Student: The target is a STAS/SEC14 domain-containing protein from Bacillota: MLNRKSPGGSMFPYYYKGGEIHCLKFGSMYQRYDDFLKVMIAEEEFIRSTHKQLRVWVDFYKTDLKQEGLVVFVDFLLRIQEQLVKLSIVGLSFSNVYRCKKLLKKAGITLPVQFFKDPEDAKTWLVHERA

The starting design is a 64-residue minibinder: SQEQIREALRQFEQVEREYQVDPALAEMFLRLAEKAQQLSGEDRQEYLGAAQKVLGTVEREARQ

Folding the sequences together gives this model.
């Protein structure tokens, strides 16, 4: 079994409470949109290369993408949703959670998605059997 | 509007003609622009805004 780092800096594979999860580290980018796109594209390619069904959590702490960036993020999810079992999201402001929820609904995302304040709750939920 | 989408596409084609563009950024832009063409109202403006932002990244990356 080969251990490696994803483009965003997450150890892969990574196990939390006995379950494999992957973190999309999209945090600490503030409003640097170009940096976000580059990391997101690289993580998309990485996820495809795994050929795995993944339980993923996304960290947006200290990153504010505004509406346009959230549209891009949701489109990214549409592109990879066949490899996503569950998705949890942390680090979005209340207003960006609201925007993201609306976008997810409009896009017709059917996989389980949940928002959390505490990363430990987000990871615990991912390894839970039910959505 | 449709005219704004066509202008974004024209600008993209010009950048592709003059520079080597990251294929993943190009695909992302084109996908968003195509979605904007298929939508109307607020949904169109959301995808157009996103496409325009990605185009900005395409241009900046191509000039580096």
């Amino acid at each position: 079994m080969l251990n490696r780092k994803s483009p965003g800096g997450s150890m892969f594979p990574y196990y939390y409470k006995g379950g494999e999860i992957h973190c999309l580290k999209f945090g600490s980018m503030y409003q640097r949109y170009d940096d976000f796109l580059k990391v997101m594209i690289a993580e998309e390619e990485f996820i495809r290369s795994t050929h795995k069904q993944l339980r993923v959590w996304v960290d947006f702490y200290k990153t504010d993408l505004k509406q346009e960036g959230l549209v891009v993020f949701v489109d990214f999810l549409l592109r990879i949703q066949e490899q996503l079992v569950k998705l949890s999201i942390v680090g979005l402001s209340f207003s960006n959670v609201y925007r993201c929820k609306k976008l997810l609904k409009k896009a017709g995302i059917t996989l389980p998605v949940q928002f959390f304040k505490d990363p430990e709750d987000a990871k615990t939920w991912l390894v839970h059997e039910r959505a | 509007s449709q005219e704004q989408i066509r202008e974004a596409l024209r600008q993209f084609e010009q950048v592709e003609r003059e520079y080597q563009v990251d294929p993943a950024l190009a695909e992302m832009f084109l996908r968003l622009a195509e979605k904007a063409q298929q939508l109307s109202g607020e949904d169109r403006q959301e995808y157009l805004g996103a496409a325009q932002k990605v185009l900005g990244t395409v241009e900046r990356e191509a000039r580096q």

Where do they meet?

Tutor: Binder helices 2 and 3 lie across a mostly helical site. The target offers a hydrophobic patch, including Y33, L37, M40, I41, V71 and V72, among charged residues such as D34, E44, D75, R79 and K106. All structures and binding outcomes here are computed, not measured.

Student: Binder A24 touches target I41, M28 touches L37, M40 and I41, and Y47 and A50 both meet V71. Would A24L+M28D+Y47E+A50H hold the target more firmly?

Tutor: No, far less firmly, by prediction. No reliable pose emerges. Two new acids beside hydrophobic surface may be costly, but the four edits cannot be separated. The start remains the parent, meaning the best design so far.

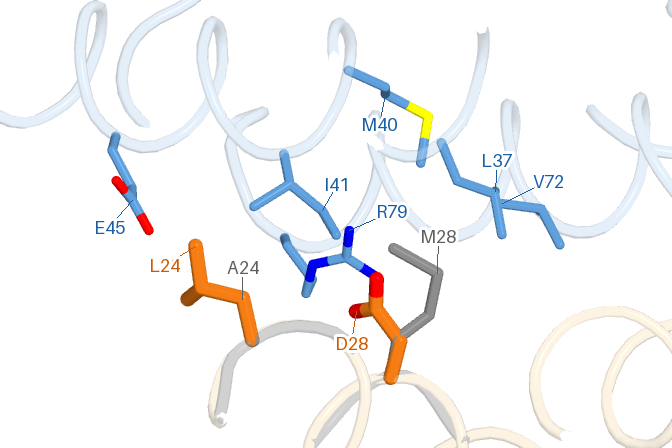
Binder edits M28D and A24L near target L37, M40 and I41, with old side chains gray, new ones orange and target residues blue. Dashes in these pictures mark polar contacts in a single prediction; the description keeps to bonds found in a majority of the models.

Student: Binder L25 rests on target L37 and I41, E42 grazes K106, A50 meets E68 and V71, and K53 meets Y33 and E68. Does L25W+E42D+A50L+K53W make the binder less sticky?

Tutor: Yes, it is predicted to be much less sticky, with no dependable placement. Enlarging three interface side chains at once may crowd the helices off the target.

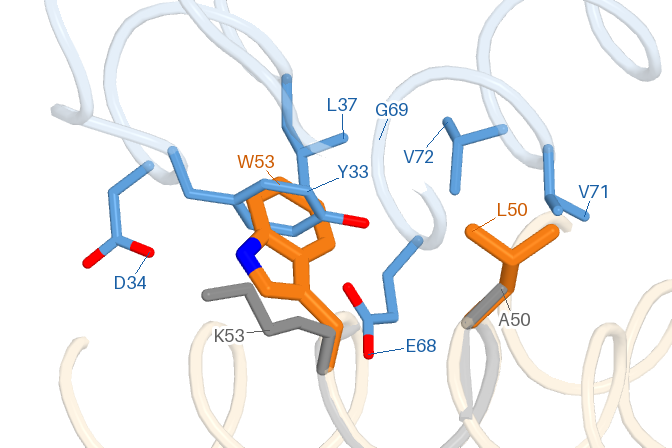
Binder edits K53W and A50L near target Y33, E68 and V71.

Student: Binder D43 pairs with target K106, K53 touches Y33 and E68, T57 hydrogen-bonds to D34, and E61 pairs with K38. True or false: D43W+K53R+T57H+E61W binds less tightly than the parent.

Tutor: True, far less tightly in the model, and its position is uncertain. Trading two salt bridges for bulky tryptophans could contribute.

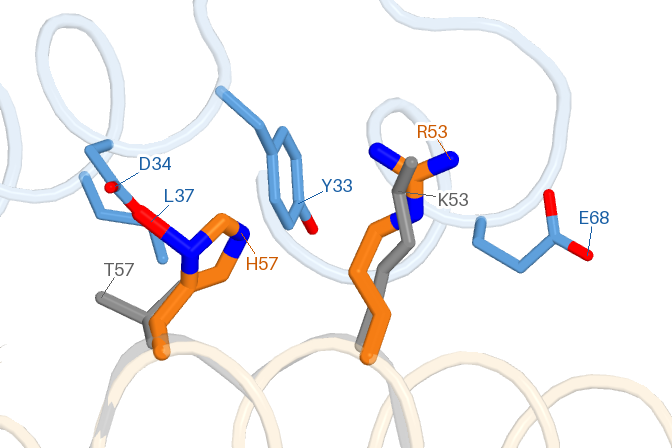
Binder edits T57H and K53R near target Y33, D34, L37 and E68.

Student: Binder R31 forms a salt bridge with target D75 and lies against R79. Is R31K a good or bad idea for binding?

Tutor: A bad idea: predicted binding drops sharply, leaving no trustworthy pose. The charge is unchanged, so lysine probably lacks the reach or the broad hydrogen-bonding tip that arginine uses here.

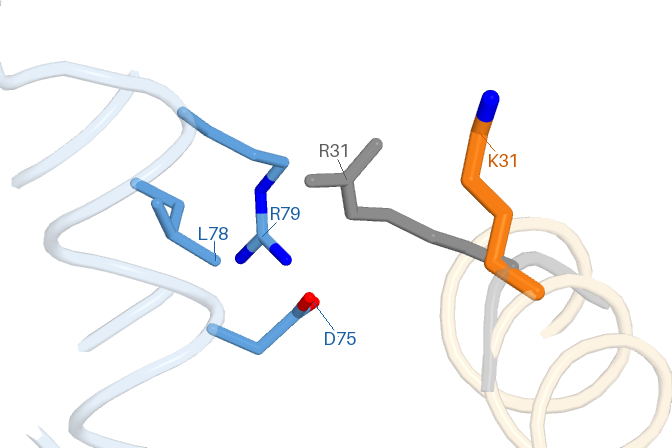
Binder edit R31K near target D75, L78 and R79.

Student: Binder V54 touches target L37. Does V54E bring stronger binding?

Tutor: No, computed binding weakens greatly, and the candidate cannot be placed reliably. A carboxylate against leucine would likely give up water without gaining a polar partner.

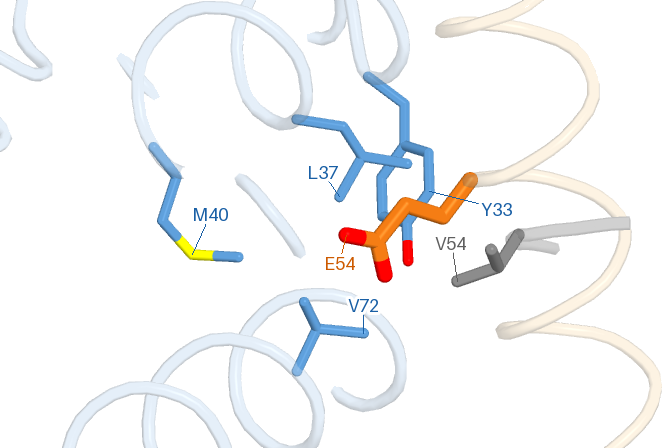
Binder edit V54E near target Y33, L37, M40 and V72.

Student: Binder K53 lies against target Y33 and E68. Any binding benefit from K53F?

Tutor: Yes, a predicted benefit. F53 keeps those neighbors and adds target L37, G69 and V72, although binder L25 and V54 lose contact with L37. The ring seems to fill a hydrophobic recess better than lysine does. This candidate becomes the parent.

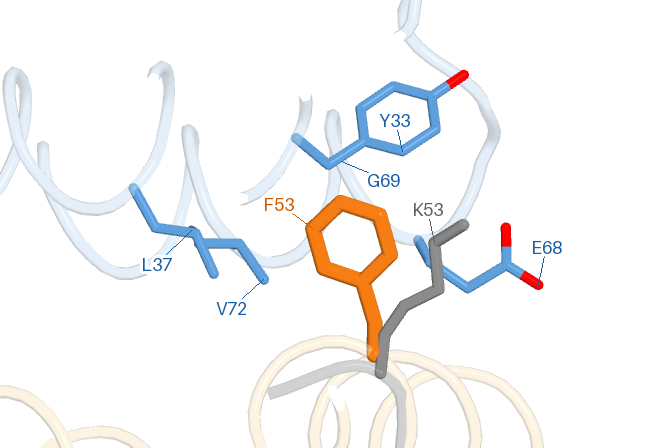
Binder edit K53F near target Y33, L37, E68, G69 and V72.

Student: Binder R31 and K35 pair with target D75, L32 touches it, and E46 pairs with K106. Would R31L+L32V+K35R+E46A grip more firmly?

Tutor: No, the modelled grip is far weaker, with no credible pose. Removing the charges at binder positions 31 and 46 gives up salt bridges on both helices, a plausible cause.

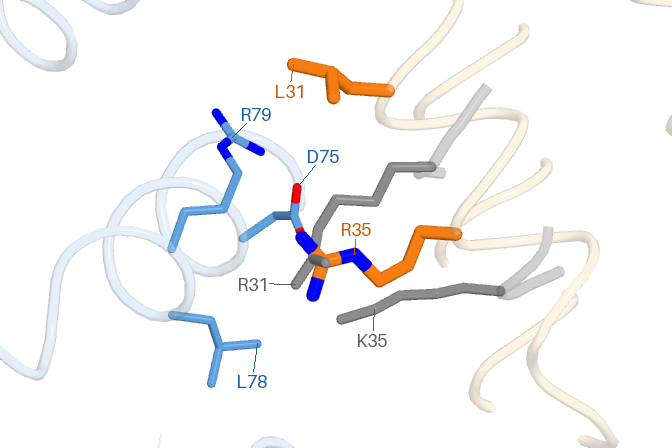
Binder edits R31L and K35R near target D75, L78 and R79.

Student: Binder L25 touches target I41, M28 touches M40 and I41, L32 meets D75, and G49 just brushes E68. Is L25F+M28S+L32F+G49N less sticky?

Tutor: Yes, far less sticky by prediction. Its placement is unresolved, so contacts cannot say why. Serine may leave a gap while the larger residues crowd their surroundings.

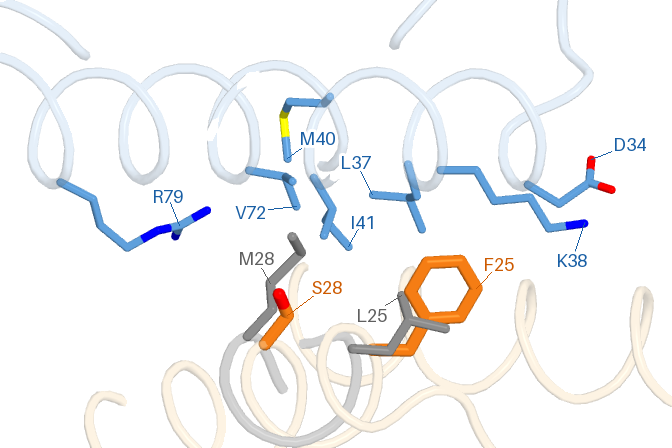
Binder edits L25F and M28S near target L37, M40 and I41.

Student: Binder M28 sits against target M40 and I41. True or false: M28R binds less tightly than the parent.

Tutor: False; it is predicted to bind more tightly. R28 forms a salt bridge with target E44 and lies against R79 despite their like charges. Binder E27 now pairs with R79, and V54 regains L37, while A24 loses I41. The new charge pairs probably outweigh the repulsion. M28R is carried forward.

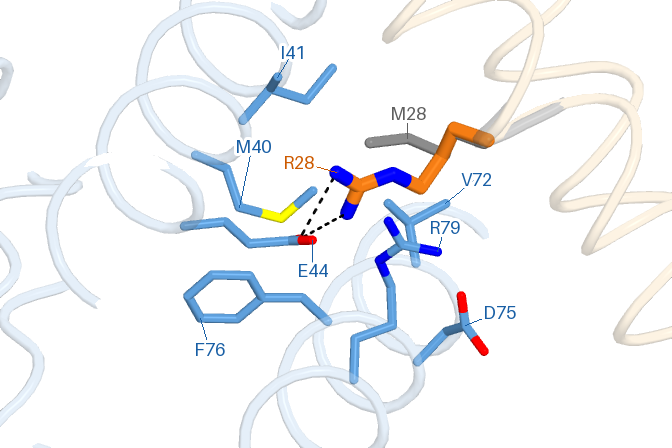
Binder edit M28R near target M40, I41, E44 and R79.

Student: With binder R28 bridging to target E44, is R28K a good or bad idea?

Tutor: A bad one: expected binding falls steeply, and no clear pose remains. Positive charge alone is evidently insufficient. Arginine's length and flat tip may be what let it reach target E44 while lying against R79.

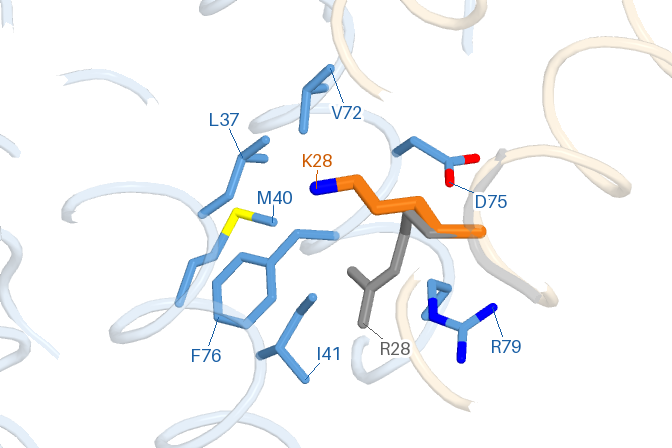
Binder edit R28K near target M40, I41, F76 and R79.

Student: Binder A50 touches target V71. Does A50N strengthen binding?

Tutor: No, predicted binding is much weaker, without a reliable placement. Asparagine is probably too large or too polar for this close approach to valine.

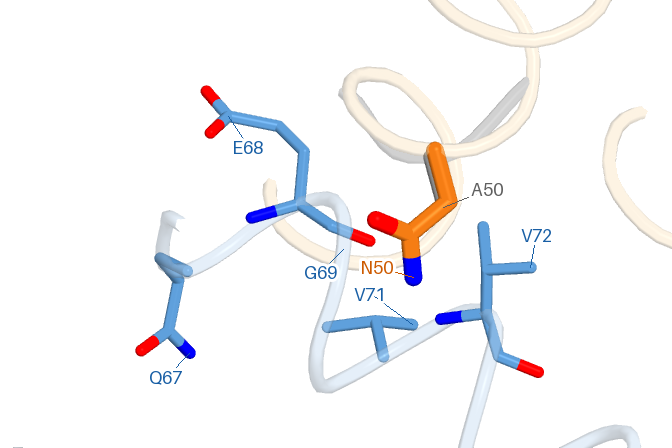
Binder edit A50N near target E68, V71 and V72.

Student: Binder R31 and L32 contact target D75, E46 pairs with K106, and F53 fills the recess by Y33. Any benefit from R31W+L32Y+E46W+F53M?

Tutor: None; the set is a predicted liability. W31 only skims target D75 and R79, and binder K35 also loses its bridge to D75. Y32 hydrogen-bonds to D75 and touches V72, W46 trades the K106 bridge for contact with Q67, V71, K102 and L103, and M53 keeps the ring's neighbors. The added packing apparently fails to repay the lost salt bridges.

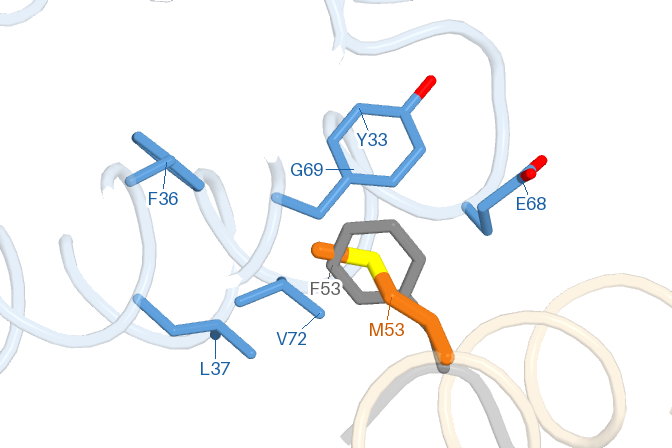
Binder edit F53M near target Y33, L37, E68, G69 and V72.

Student: Binder L25 touches target I41, E27 pairs with R79, R31 pairs with D75, and A50 meets V71. Would L25M+E27Y+R31Y+A50H hold on more firmly?

Tutor: No, far less firmly in the prediction, which gives no convincing pose. The tyrosines remove charge pairs, and histidine may overfill position 50.

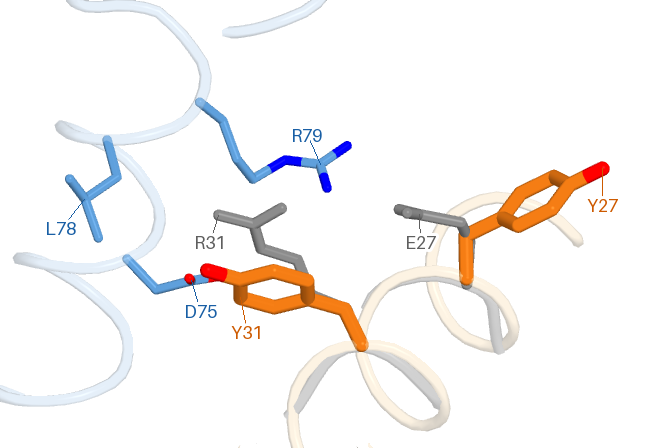
Binder edits R31Y and E27Y near target D75, L78 and R79.

Student: Binder E16, in helix 1, has no stable target contact. E46 pairs with target K106, T57 touches D34 and L37, and E61 pairs with K38 but sits near acidic D34. Is E16S+E46D+T57S+E61V less sticky?

Tutor: No, it is predicted to be stickier. D46 keeps target K106, hydrogen-bonds to Q67 and touches V71. S57 retains the hydrogen bond to D34, while S16 and V61 make no lasting contact. Binder A24, L25 and E42 gain contacts with target I41, L37 and K106, respectively. A better-fitting short acid or less repulsion near D34 may help, but no edit is isolated. All four enter the parent.

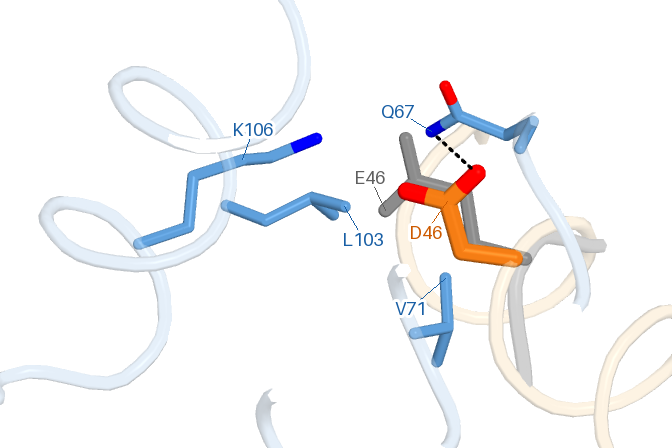
Binder edit E46D near target Q67, V71, L103 and K106.

Student: Binder E27 pairs with target R79, R28 with E44, and E42 with K102 and K106, while Y47 touches V71. True or false: E27I+R28A+E42V+Y47F binds less tightly.

Tutor: True, much less tightly as modelled, and its placement is unclear. Stripping three charged side chains of their salt bridges is the likely cost.

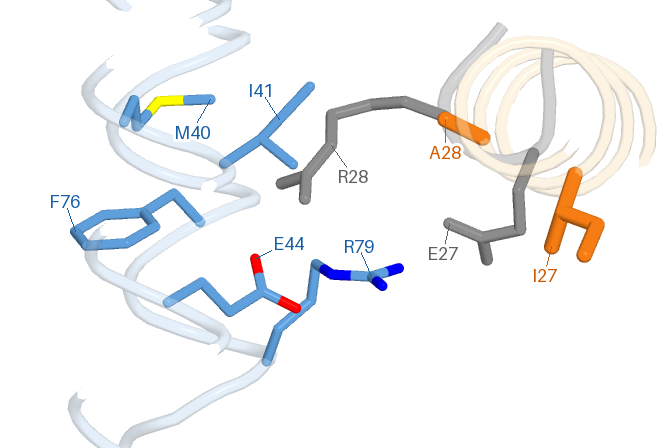
Binder edits R28A and E27I near target M40, E44 and R79.

Student: Binder L32 rests against target D75. Is L32F a good or bad idea?

Tutor: Neither, really; predicted binding holds about steady. F32 adds target V72, but binder R28 loses its packing against M40 and R79, as does R31 against R79. These changes may cancel. The parent keeps L32.

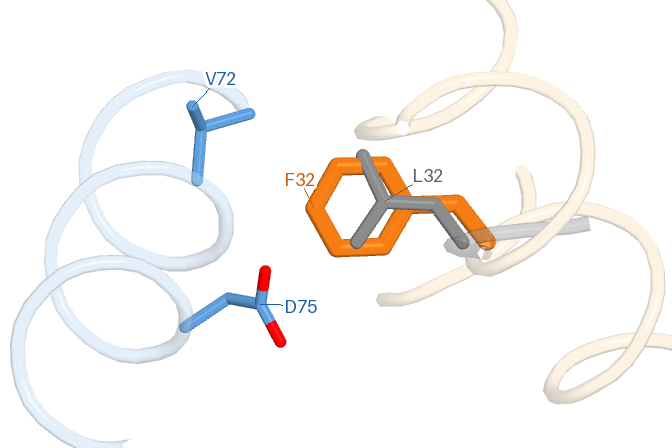
Binder edit L32F near target V72 and D75.

Student: Binder D43 pairs with target K106, S57 and R60 both engage D34, and V61 has no steady partner. Does D43F+S57E+R60M+V61I give stronger binding?

Tutor: No, computed binding weakens greatly. F43 touches target K106 without a salt bridge, M60 lets go of D34, and I61 touches it. E57 meets Y33 and L37 and hydrogen-bonds to the backbone of D34, but brings acid close to acid. Lost charge pairs and new repulsion probably dominate.

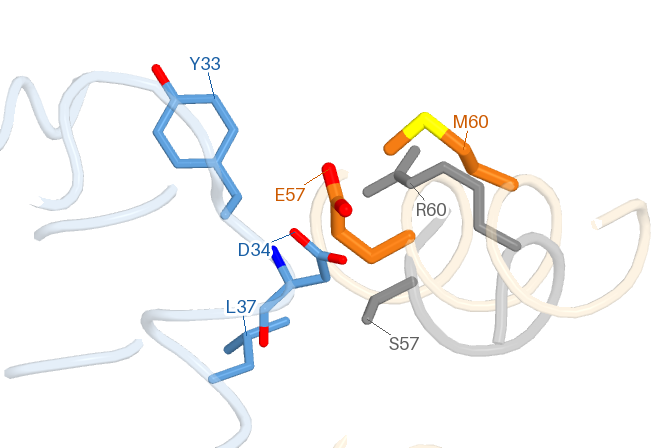
Binder edits S57E and R60M near target Y33, D34 and L37.

Student: Binder R31 pairs with target D75, D43 and D46 pair with K106, and Y47 touches V71. Any benefit from R31G+D43N+D46G+Y47T?

Tutor: None; it is a large predicted liability, with no dependable pose. The edits remove charged partners, and two glycines may also loosen the helices.

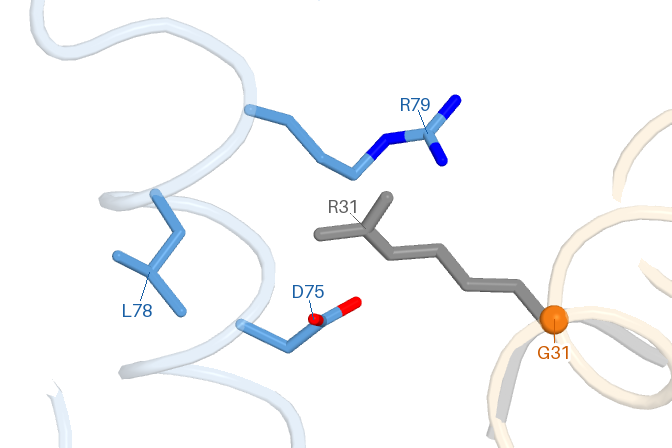
Binder edit R31G near target D75, L78 and R79.

Student: Which design comes out best overall?

Tutor: The one carrying E16S+M28R+E46D+K53F+T57S+E61V. It is predicted to bind far better than the start, with a confidently modelled interface: SQEQIREALRQFEQVSREYQVDPALAERFLRLAEKAQQLSGEDRQDYLGAAQFVLGSVERVARQ

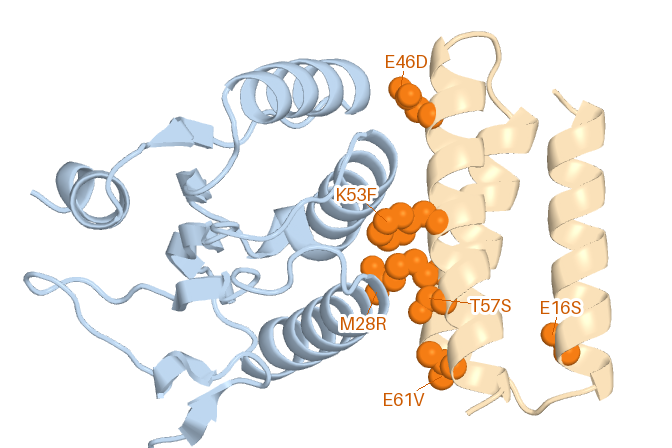
The whole final complex, with the target pale blue, the binder pale orange and side chains that differ from the start as orange spheres.

Student: What does this target want from a binder?

Tutor: The predictions favor a close-fitting hydrophobic center surrounded by matched charges. In the center, binder F53 fills the recess by target Y33, L37 and V72. Nonpolar A24, L25 and V54 cover target L37 and I41, while Y47 and small A50 meet V71.

On helix 2, they favor arginine at 28 for target E44 and at 31 for D75, with binder K35 also meeting D75 and E27 meeting R79. On helix 3, they favor acids at 42, 43 and 46 facing target K106, and a small hydroxyl residue at 57 plus R60 facing D34. That helix 3 advice rests on contacts and combined edits, so it is less certain.

They disfavor lysine in place of arginine at 28 or 31, an acid at 54 and asparagine at 50, each very costly alone. Extra bulk at 32 brings no predicted gain, and combinations that exchange several salt bridges for hydrophobic side chains fare poorly.